Engineer: What is the target, and where does the binder sit?

Analyst: It is an SseB family protein from Nocardioides, possibly just one domain. The site is a largely hydrophobic patch where helices meet strands and loops. All structures and binding effects here are computed, not measured, and may be mistaken.

Engineer: The target sequence is: MIRDNAVLRSEIQLVHAGVADGESLVESLRRSELLVPSAADGAPLTTELDGVLWVLAFTSEQALAVYADARGAVTRSTYFLTLPGSLLQDVALPALGRPGGIAVDLGSAFPMLFPAAEPVVEAVA

The starting minibinder, 78 residues long, is: MIFFSIRLSKFLKKLAIAIRNFIKDIKDNDLDEEEYERKFKKLKKQIRKILKENNYDEEDYWDDDTIDELIFFALLLA

Co-folded model of the target and the binder:
């Protein structure tokens, strides 16, 4: 459920206004259950920037709709993965073995990038 | 060095490593469906063991559906 995402949106807005508490912002992300839409092939939507794989996540269905409309592309799976931000940041993304992060509410007035924990490099020899 | 709480960092790192090893195994080998399912079940068992060892299995959010979605999410991103 994304009922608590209003706090995350407010914290992001405070960052844009230059009055944010960075610890509060990170804590808010970690407690939020974000909408992660799928691409046409079923994979979560991502973009790569500066060597980091950014997973697109949204604080509401409306925020997702704004993003989809701004792209002008409406062909997509309607799957929404509602995982806590902490699981994405601390487990799923580090498990890829490459730098990762979460890009929240891209295409909106208040987007924010959240780096994931450092990637794990435990590979079987 | 990364400064995490010792228990939380070790626990979460173990989860990420278990999933990473599974992803590498799936990507490095052409597993048939039976082998994939066997390895998937083995990973879930490993994750449940890690959770139990760290007393993190008592919240609803570590149910089987959440574990499945976490693994699938990571695999789909890989």
């Amino acid at each position: 459920m994304i009922r608590d995402n209003a706090v995350l949106r407010s914290e992001i807005q405070l960052v844009h206004a230059g009055v944010a508490d960075g610890e509060s912002l990170v804590e808010s992300l970690r407690r939020s259950e974000l909408l992660v839409p799928s691409a046409a092939d079923g994979a979560p939507l991502t973009t790569e920037l500066d060597g980091v794989l950014w997973v697109l996540a949204f604080t509401s269905e409306q925020a997702l709709a704004v993003y989809a409309d701004a792209r002008g592309a409406v062909t997509r799976s309607t799957y929404f993965l509602t995982l806590p931000g902490s699981l994405l940041q601390d487990v799923a993304l580090p498990a890829l073995g490459r730098p990762g992060g979460i890009a929240v509410d891209l295409g909106s007035a208040f987007p924010m990038l959240f780096p994931a924990a450092e990637p794990v490099v435990e590979a079987v020899a | 060095m990364i400064f995490f709480s010792i228990r939380l960092s070790k626990f979460l790192k173990k989860l990420a490593i278990a999933i990473r090893n599974f992803i590498k195994d799936i990507k490095d080998n052409d597993l048939d469906e039976e082998e994939y399912e066997r390895k998937f079940k083995k990973l879930k068992k490993q994750i449940r063991k890690i959770l139990k060892e760290n007393n993190y299995d008592e919240e609803d959010y570590w149910d089987d559906d959440t574990i499945d979605e976490l693994i699938f999410f990571a695999l789909l991103l890989a």

What does M1S+D60N+T66E do?

Analyst: Binder Met1 and Asp60 have no lasting target contact, while Thr66 in helix 3 grazes target Leu83 and Leu87. The design comes out behind the start in the prediction. Glu66 makes no steady contact, and binder Tyr61 and Leu70 lose target Leu87. A charge beside those leucines may be the cost.

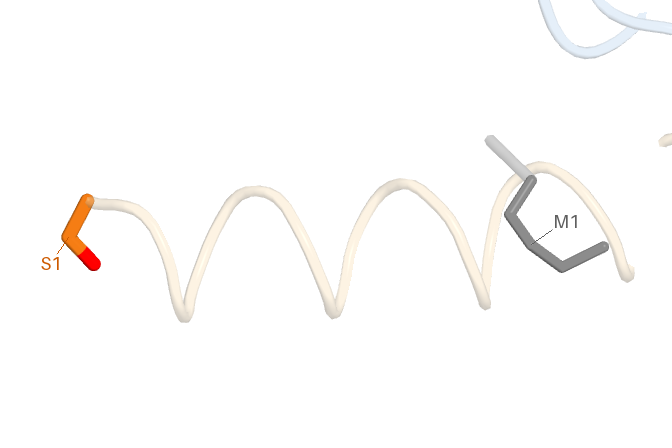
M1S, with no target residue near enough to draw; close-ups show old side chains in gray, new ones in orange and target residues in blue. Throughout, dashed lines are the polar contacts of just the one model drawn; some don't hold up in repeat predictions, and the text doesn't count them.

Engineer: And L12A+D60N+E69D?

Analyst: Binder Leu12 in helix 1 rests on target Asp90, Asp60 is free, and Glu69 in helix 3 brushes target Leu83. This is expected to enhance affinity and becomes the working design. Ala12 keeps its contact and Asp69 settles against target Leu81. Shorter side chains may let the helices seat better, though no mutation is isolated.

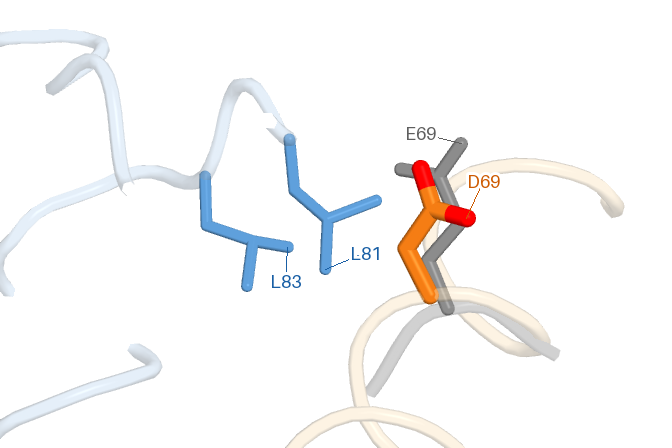
E69D beside target Leu81 and Leu83.

Engineer: What about L15Y+F73Y+A78L?

Analyst: Binder Leu15 lies on target Val91, and Ala78 skims target Leu96. Phe73 fills a hydrophobic pocket including target Val36, Pro44, Val55, Leu83 and Leu88. The set is computed to be highly unfavorable, with no reliable pose. Burying a tyrosine hydroxyl without a partner is one plausible cause.

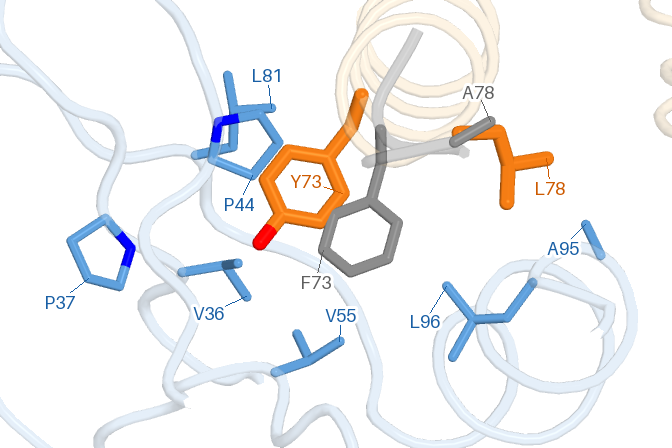
F73Y and A78L with target Val36, Pro44, Val55 and Leu96.

Engineer: How does S9E+R20F+L70F fare?

Analyst: Binder Ser9 grazes target Asp90, and Leu70 covers target Leu87, Val91 and Ala92. Arg20 hydrogen-bonds to the backbone of target Ala95 and Leu96 and forms a salt bridge with Glu122. The design falls far behind in the prediction, and its placement is uncertain. Phenylalanine cannot supply arginine's polar bonds, which may explain part of that.

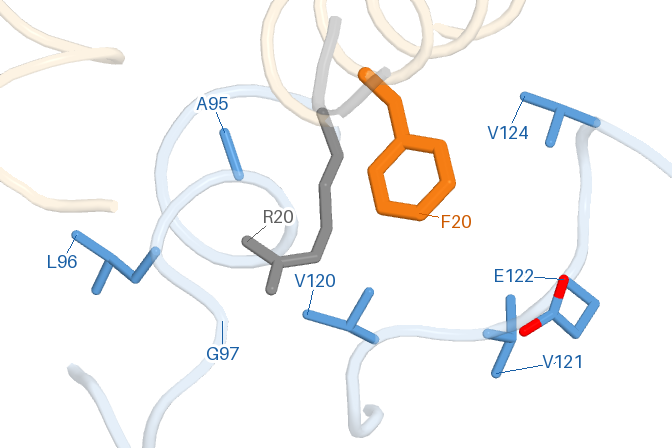
R20F near target Ala95, Leu96 and Glu122.

Engineer: Suppose we take I17W+L76V+L77A.

Analyst: Binder Ile17 touches target Val120, Leu76 meets target Ala43, and Leu77 nestles among target Pro44, Thr46 and Leu96. These mutations are expected to reduce affinity sharply. No dependable pose emerges. Alanine may leave a cavity, and tryptophan may crowd its neighbors.

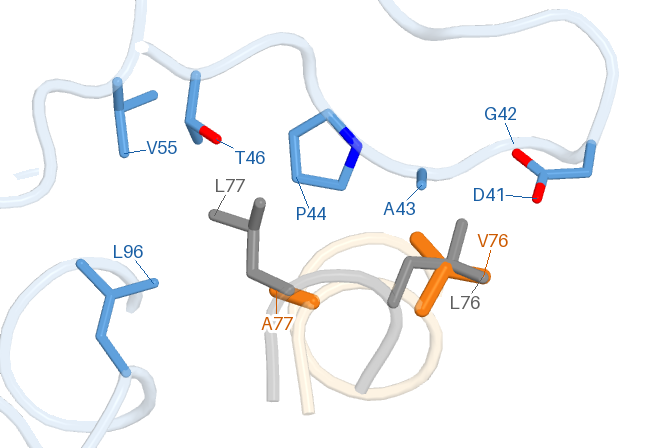
L77A and L76V near target Ala43, Pro44, Thr46 and Leu96.

Engineer: And F4K+N54T+L77M?

Analyst: Binder Phe4 and Asn54 lack steady contacts, and Leu77 sits against target Pro44, Thr46 and Leu96. The modelled interaction gets much weaker. Met77 keeps those partners and adds target Leu53, but the pose shifts and binder Lys24 loses its salt bridge to target Glu122. The contacts don't show which mutation is responsible.

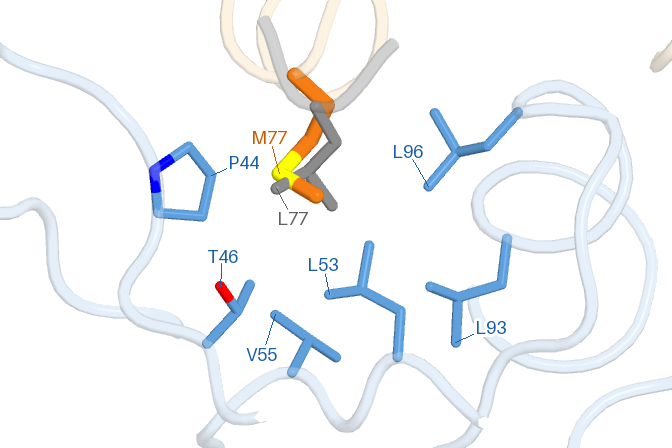
L77M among target Pro44, Thr46, Leu53 and Leu96.

Engineer: What happens with M1L+S5K+L8R?

Analyst: Binder Met1 is free, Ser5 hydrogen-bonds to target Arg30, and Leu8 brushes target Arg30, Ser86 and Asp90. Predicted affinity is about the same, so the working design stays. Lys5 loses the hydrogen bond, while Arg8 lies against target Asp90 and Ala117 and bonds to the backbone of Glu118. Gain and loss may cancel.

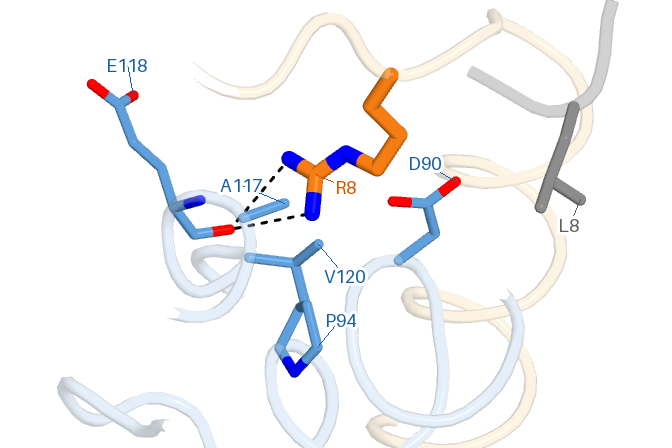
L8R with target Asp90, Ala117 and Glu118.

Engineer: How about N21F+L76M+L77A?

Analyst: Binder Asn21 touches target Glu122 and hydrogen-bonds to the backbone of Ala123. Leu76 and Leu77 lie along target Ala43 and Pro44, respectively. The combination is expected to hurt badly and yields no trustworthy pose. L77A recurs, suggesting that position needs bulk, though Phe21 also forfeits a hydrogen bond.

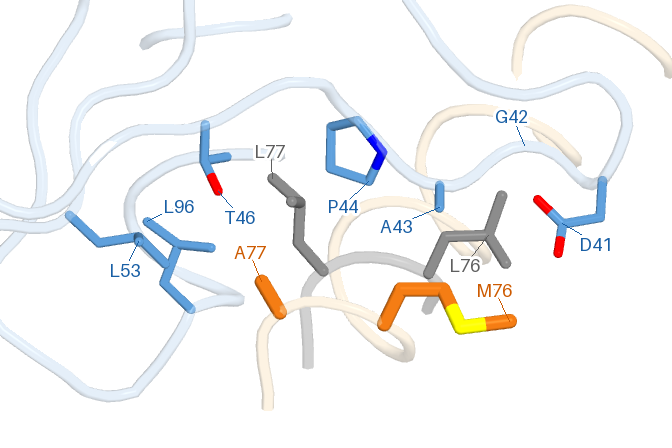
L77A and L76M beside target Ala43, Pro44 and Leu96.

Engineer: What does L8I+K24F give?

Analyst: Binder Leu8 lightly touches target Arg30, Ser86 and Asp90, and Lys24 pairs with target Glu122. The design comes out far behind in the prediction. The binder shifts, putting Ile8 on target Pro94 and Phe24 on target Ala123, while binder Ala16 loses its hydrophobic partners. The salt bridge may have helped position helix 1.

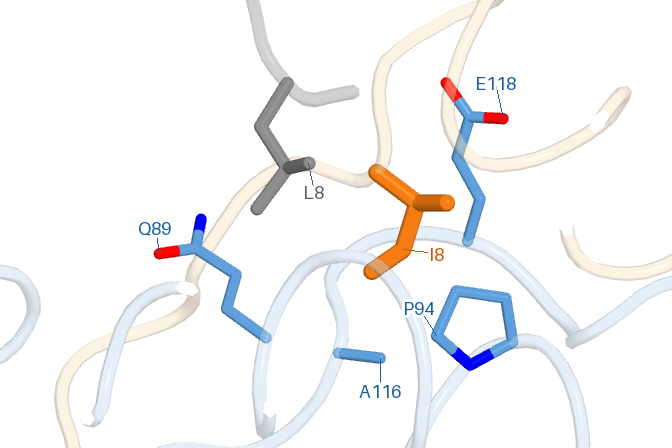
L8I near target Pro94 and Ala116.

Engineer: And M1S+D63S?

Analyst: Neither binder Met1 nor Asp63, both in loops, holds a target contact. The pair is computed to be favorable and joins the working design. The serines make no steady contact either, so the interface doesn't explain it. With M1S and D60N both now carried forward, T66E is the likeliest culprit in the first design.

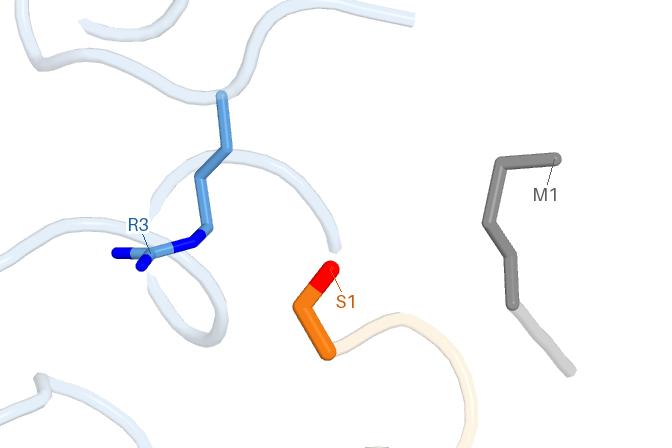
M1S with target Arg3.

Engineer: What about A16K+L70M+F73Y?

Analyst: Binder Ala16 tucks against target Val91, Ala95 and Val120, Leu70 covers target Leu87, Val91 and Ala92, and Phe73 occupies the pocket. Affinity is expected to drop steeply, and the pose is unresolved. Lysine and tyrosine both bring polar groups into close hydrophobic packing, so either could be responsible.

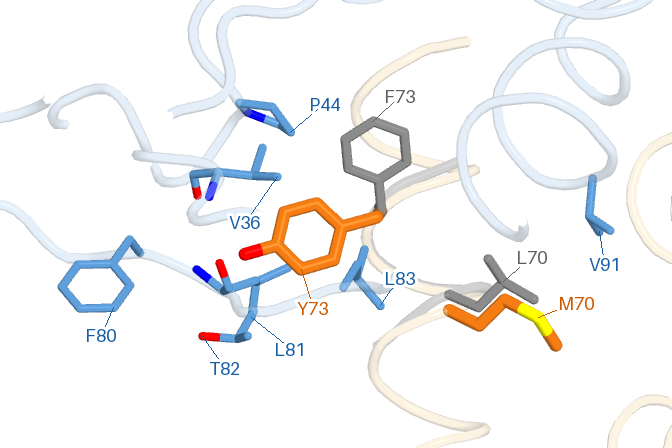
F73Y and L70M near target Val36, Pro44, Leu83 and Val91.

Engineer: How does S1E+D69I+F73A do?

Analyst: Binder Ser1 is free, Asp69 rests on target Leu81 and Leu83, and Phe73 reaches in toward target Val36 and Leu88. The modelled interaction gets far weaker, with no credible pose. Alanine probably leaves the pocket empty.

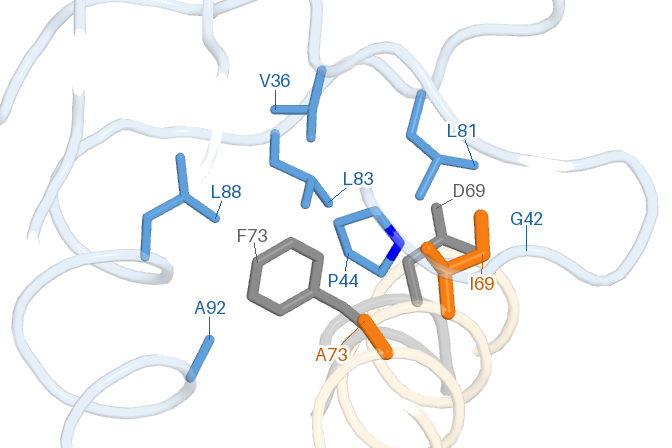
F73A and D69I with target Val36, Leu81, Leu83 and Leu88.

Engineer: And I2V+R20F?

Analyst: Binder Ile2 has no steady partner, whereas Arg20 bonds to the backbone of target Leu96 and pairs with Glu122. The prediction puts this far behind, without a settled pose. Since I2V is a mild change away from the interface, losing arginine's polar bonds is the likely reason.

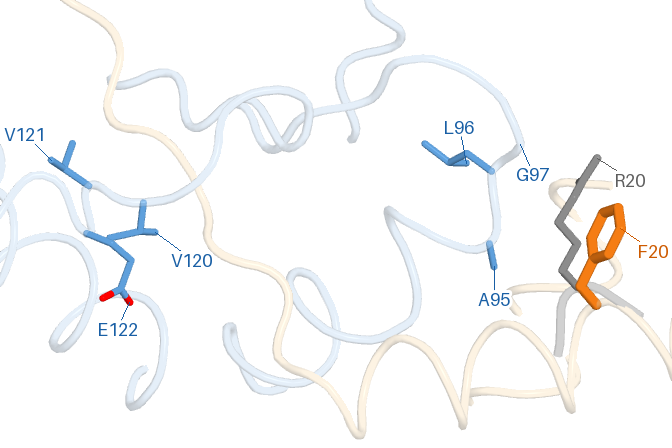
R20F beside target Leu96, Val120 and Glu122.

Engineer: What comes of A16V+I17T+L70N?

Analyst: Binder Ala16 and Ile17 share target Val120, and Leu70 lies over target Leu87, Val91 and Ala92. This is computed to be strongly unfavorable, and the binder cannot be placed reliably. Threonine and asparagine put polar groups on nonpolar surface, and valine may be too large for its space.

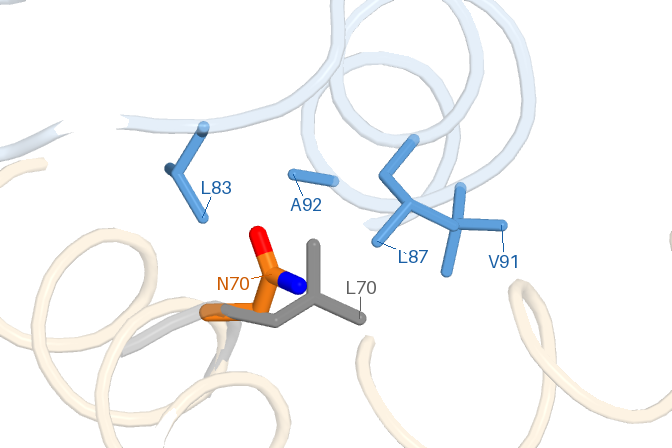
L70N with target Leu87, Val91 and Ala92.

Engineer: Consider I2A+I19M+L70F.

Analyst: Binder Ile2 is free, Ile19 touches target Ala95, and Leu70 sits on the target helix around Val91. The mutations are expected to hurt greatly, leaving the pose in doubt. Phenylalanine, methionine and asparagine at binder position 70 all appear in such designs, hinting that leucine's shape matters, although none is tested alone.

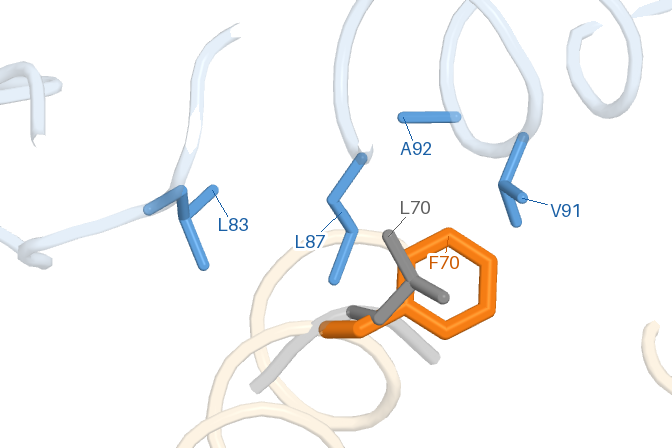
L70F near target Leu87, Val91 and Ala92.

Engineer: And A16S+I23V+D69Y?

Analyst: Binder Ala16 fits against target Val91, Ala95 and Val120, Ile23 skims target Ala95, and Asp69 meets target Leu81 and Leu83. The modelled interaction weakens greatly. In a different pose, Ser16 only grazes target Pro94 and Gly97, Val23 loses contact, and Tyr69 keeps just target Leu81. Binder position 16 may need to be both small and nonpolar.

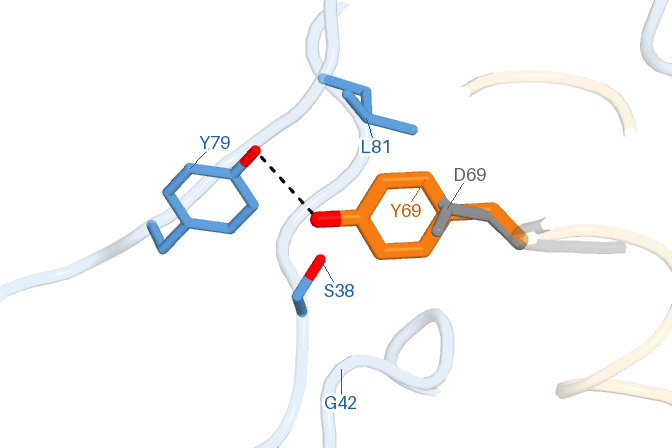
D69Y near target Tyr79 and Leu81.

Engineer: What does W62V+D69I+A74M do?

Analyst: Binder Trp62 leans on target Leu87, Asp69 on target Leu81 and Leu83, and Ala74 brushes target Ala92 and Leu96. The design comes out behind in the prediction. Val62 and Ile69 keep their partners, and Met74 presses on target Ala92, Ala95 and Leu96. But the pose shifts and binder Ala16 loses target Val91, perhaps because the long methionine displaces the helices.

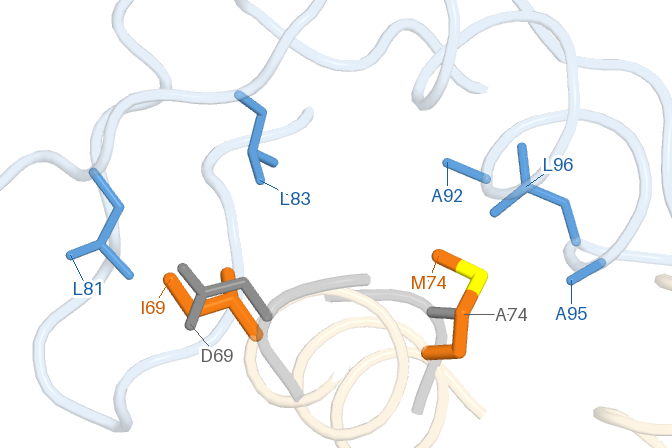
A74M and D69I with target Leu81, Leu83, Ala92 and Leu96.

Engineer: And W62Y+A74V+L76K?

Analyst: Again binder Trp62 rests on target Leu87 and Ala74 hardly reaches target Ala92 and Leu96, while Leu76 skims the target loop from Gly42 to Pro44. This is expected to help and becomes the working design. Tyr62 spans target Pro84 and Leu87, Val74 meets target Ala92 and Ala95, and Lys76 lies along target Gly42 and Ala43. Binder Asp69 gains a hydrogen bond to the backbone of target Thr82, though Leu70 loses target Leu87. Valine may fill a shallow gap without crowding it, but the credit cannot be divided.

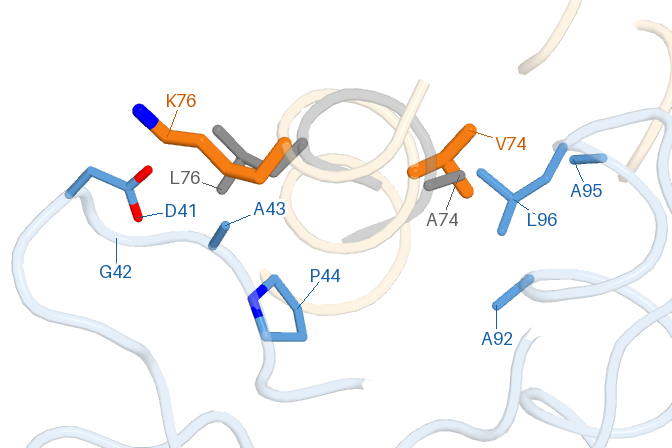
L76K and A74V with target Gly42, Ala43, Ala92 and Ala95.

Engineer: Which design is best overall?

Analyst: That one, carrying M1S+L12A+D60N+W62Y+D63S+E69D+A74V+L76K. It comes out far ahead of the start in the prediction, with a confidently modelled interface. Its sequence is: SIFFSIRLSKFAKKLAIAIRNFIKDIKDNDLDEEEYERKFKKLKKQIRKILKENNYDEENYYSDDTIDDLIFFVLKLA

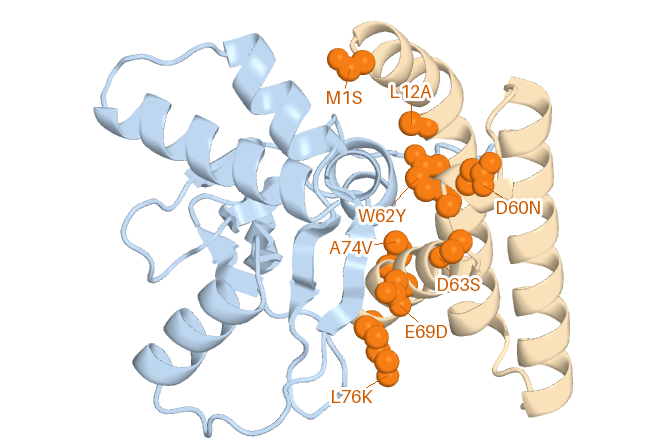
The final complex, with the target in pale blue, the binder in pale orange and side chains that differ from the start as orange spheres.

Engineer: So what does this target want from a binder?

Analyst: The predictions favor a hydrophobic core on binder helix 3: Phe73 in the pocket, Leu70 on target Val91 and Ala92, and Leu77 by target Pro44 and Leu96. On helix 1, they favor small, nonpolar Ala16 flanked by Leu15 and Ile17, with Arg20 bonding to the target backbone near Glu122. Around that core, the favored binder has aromatic Tyr62, short Asp69, compact Val74 and Lys76.

They argue against shrinking binder positions 73 or 77, putting polar groups at 16, 70 or 73, charging position 66, or trading Arg20 or Lys24 for phenylalanine. Because mutations come in groups, these preferences remain inferences.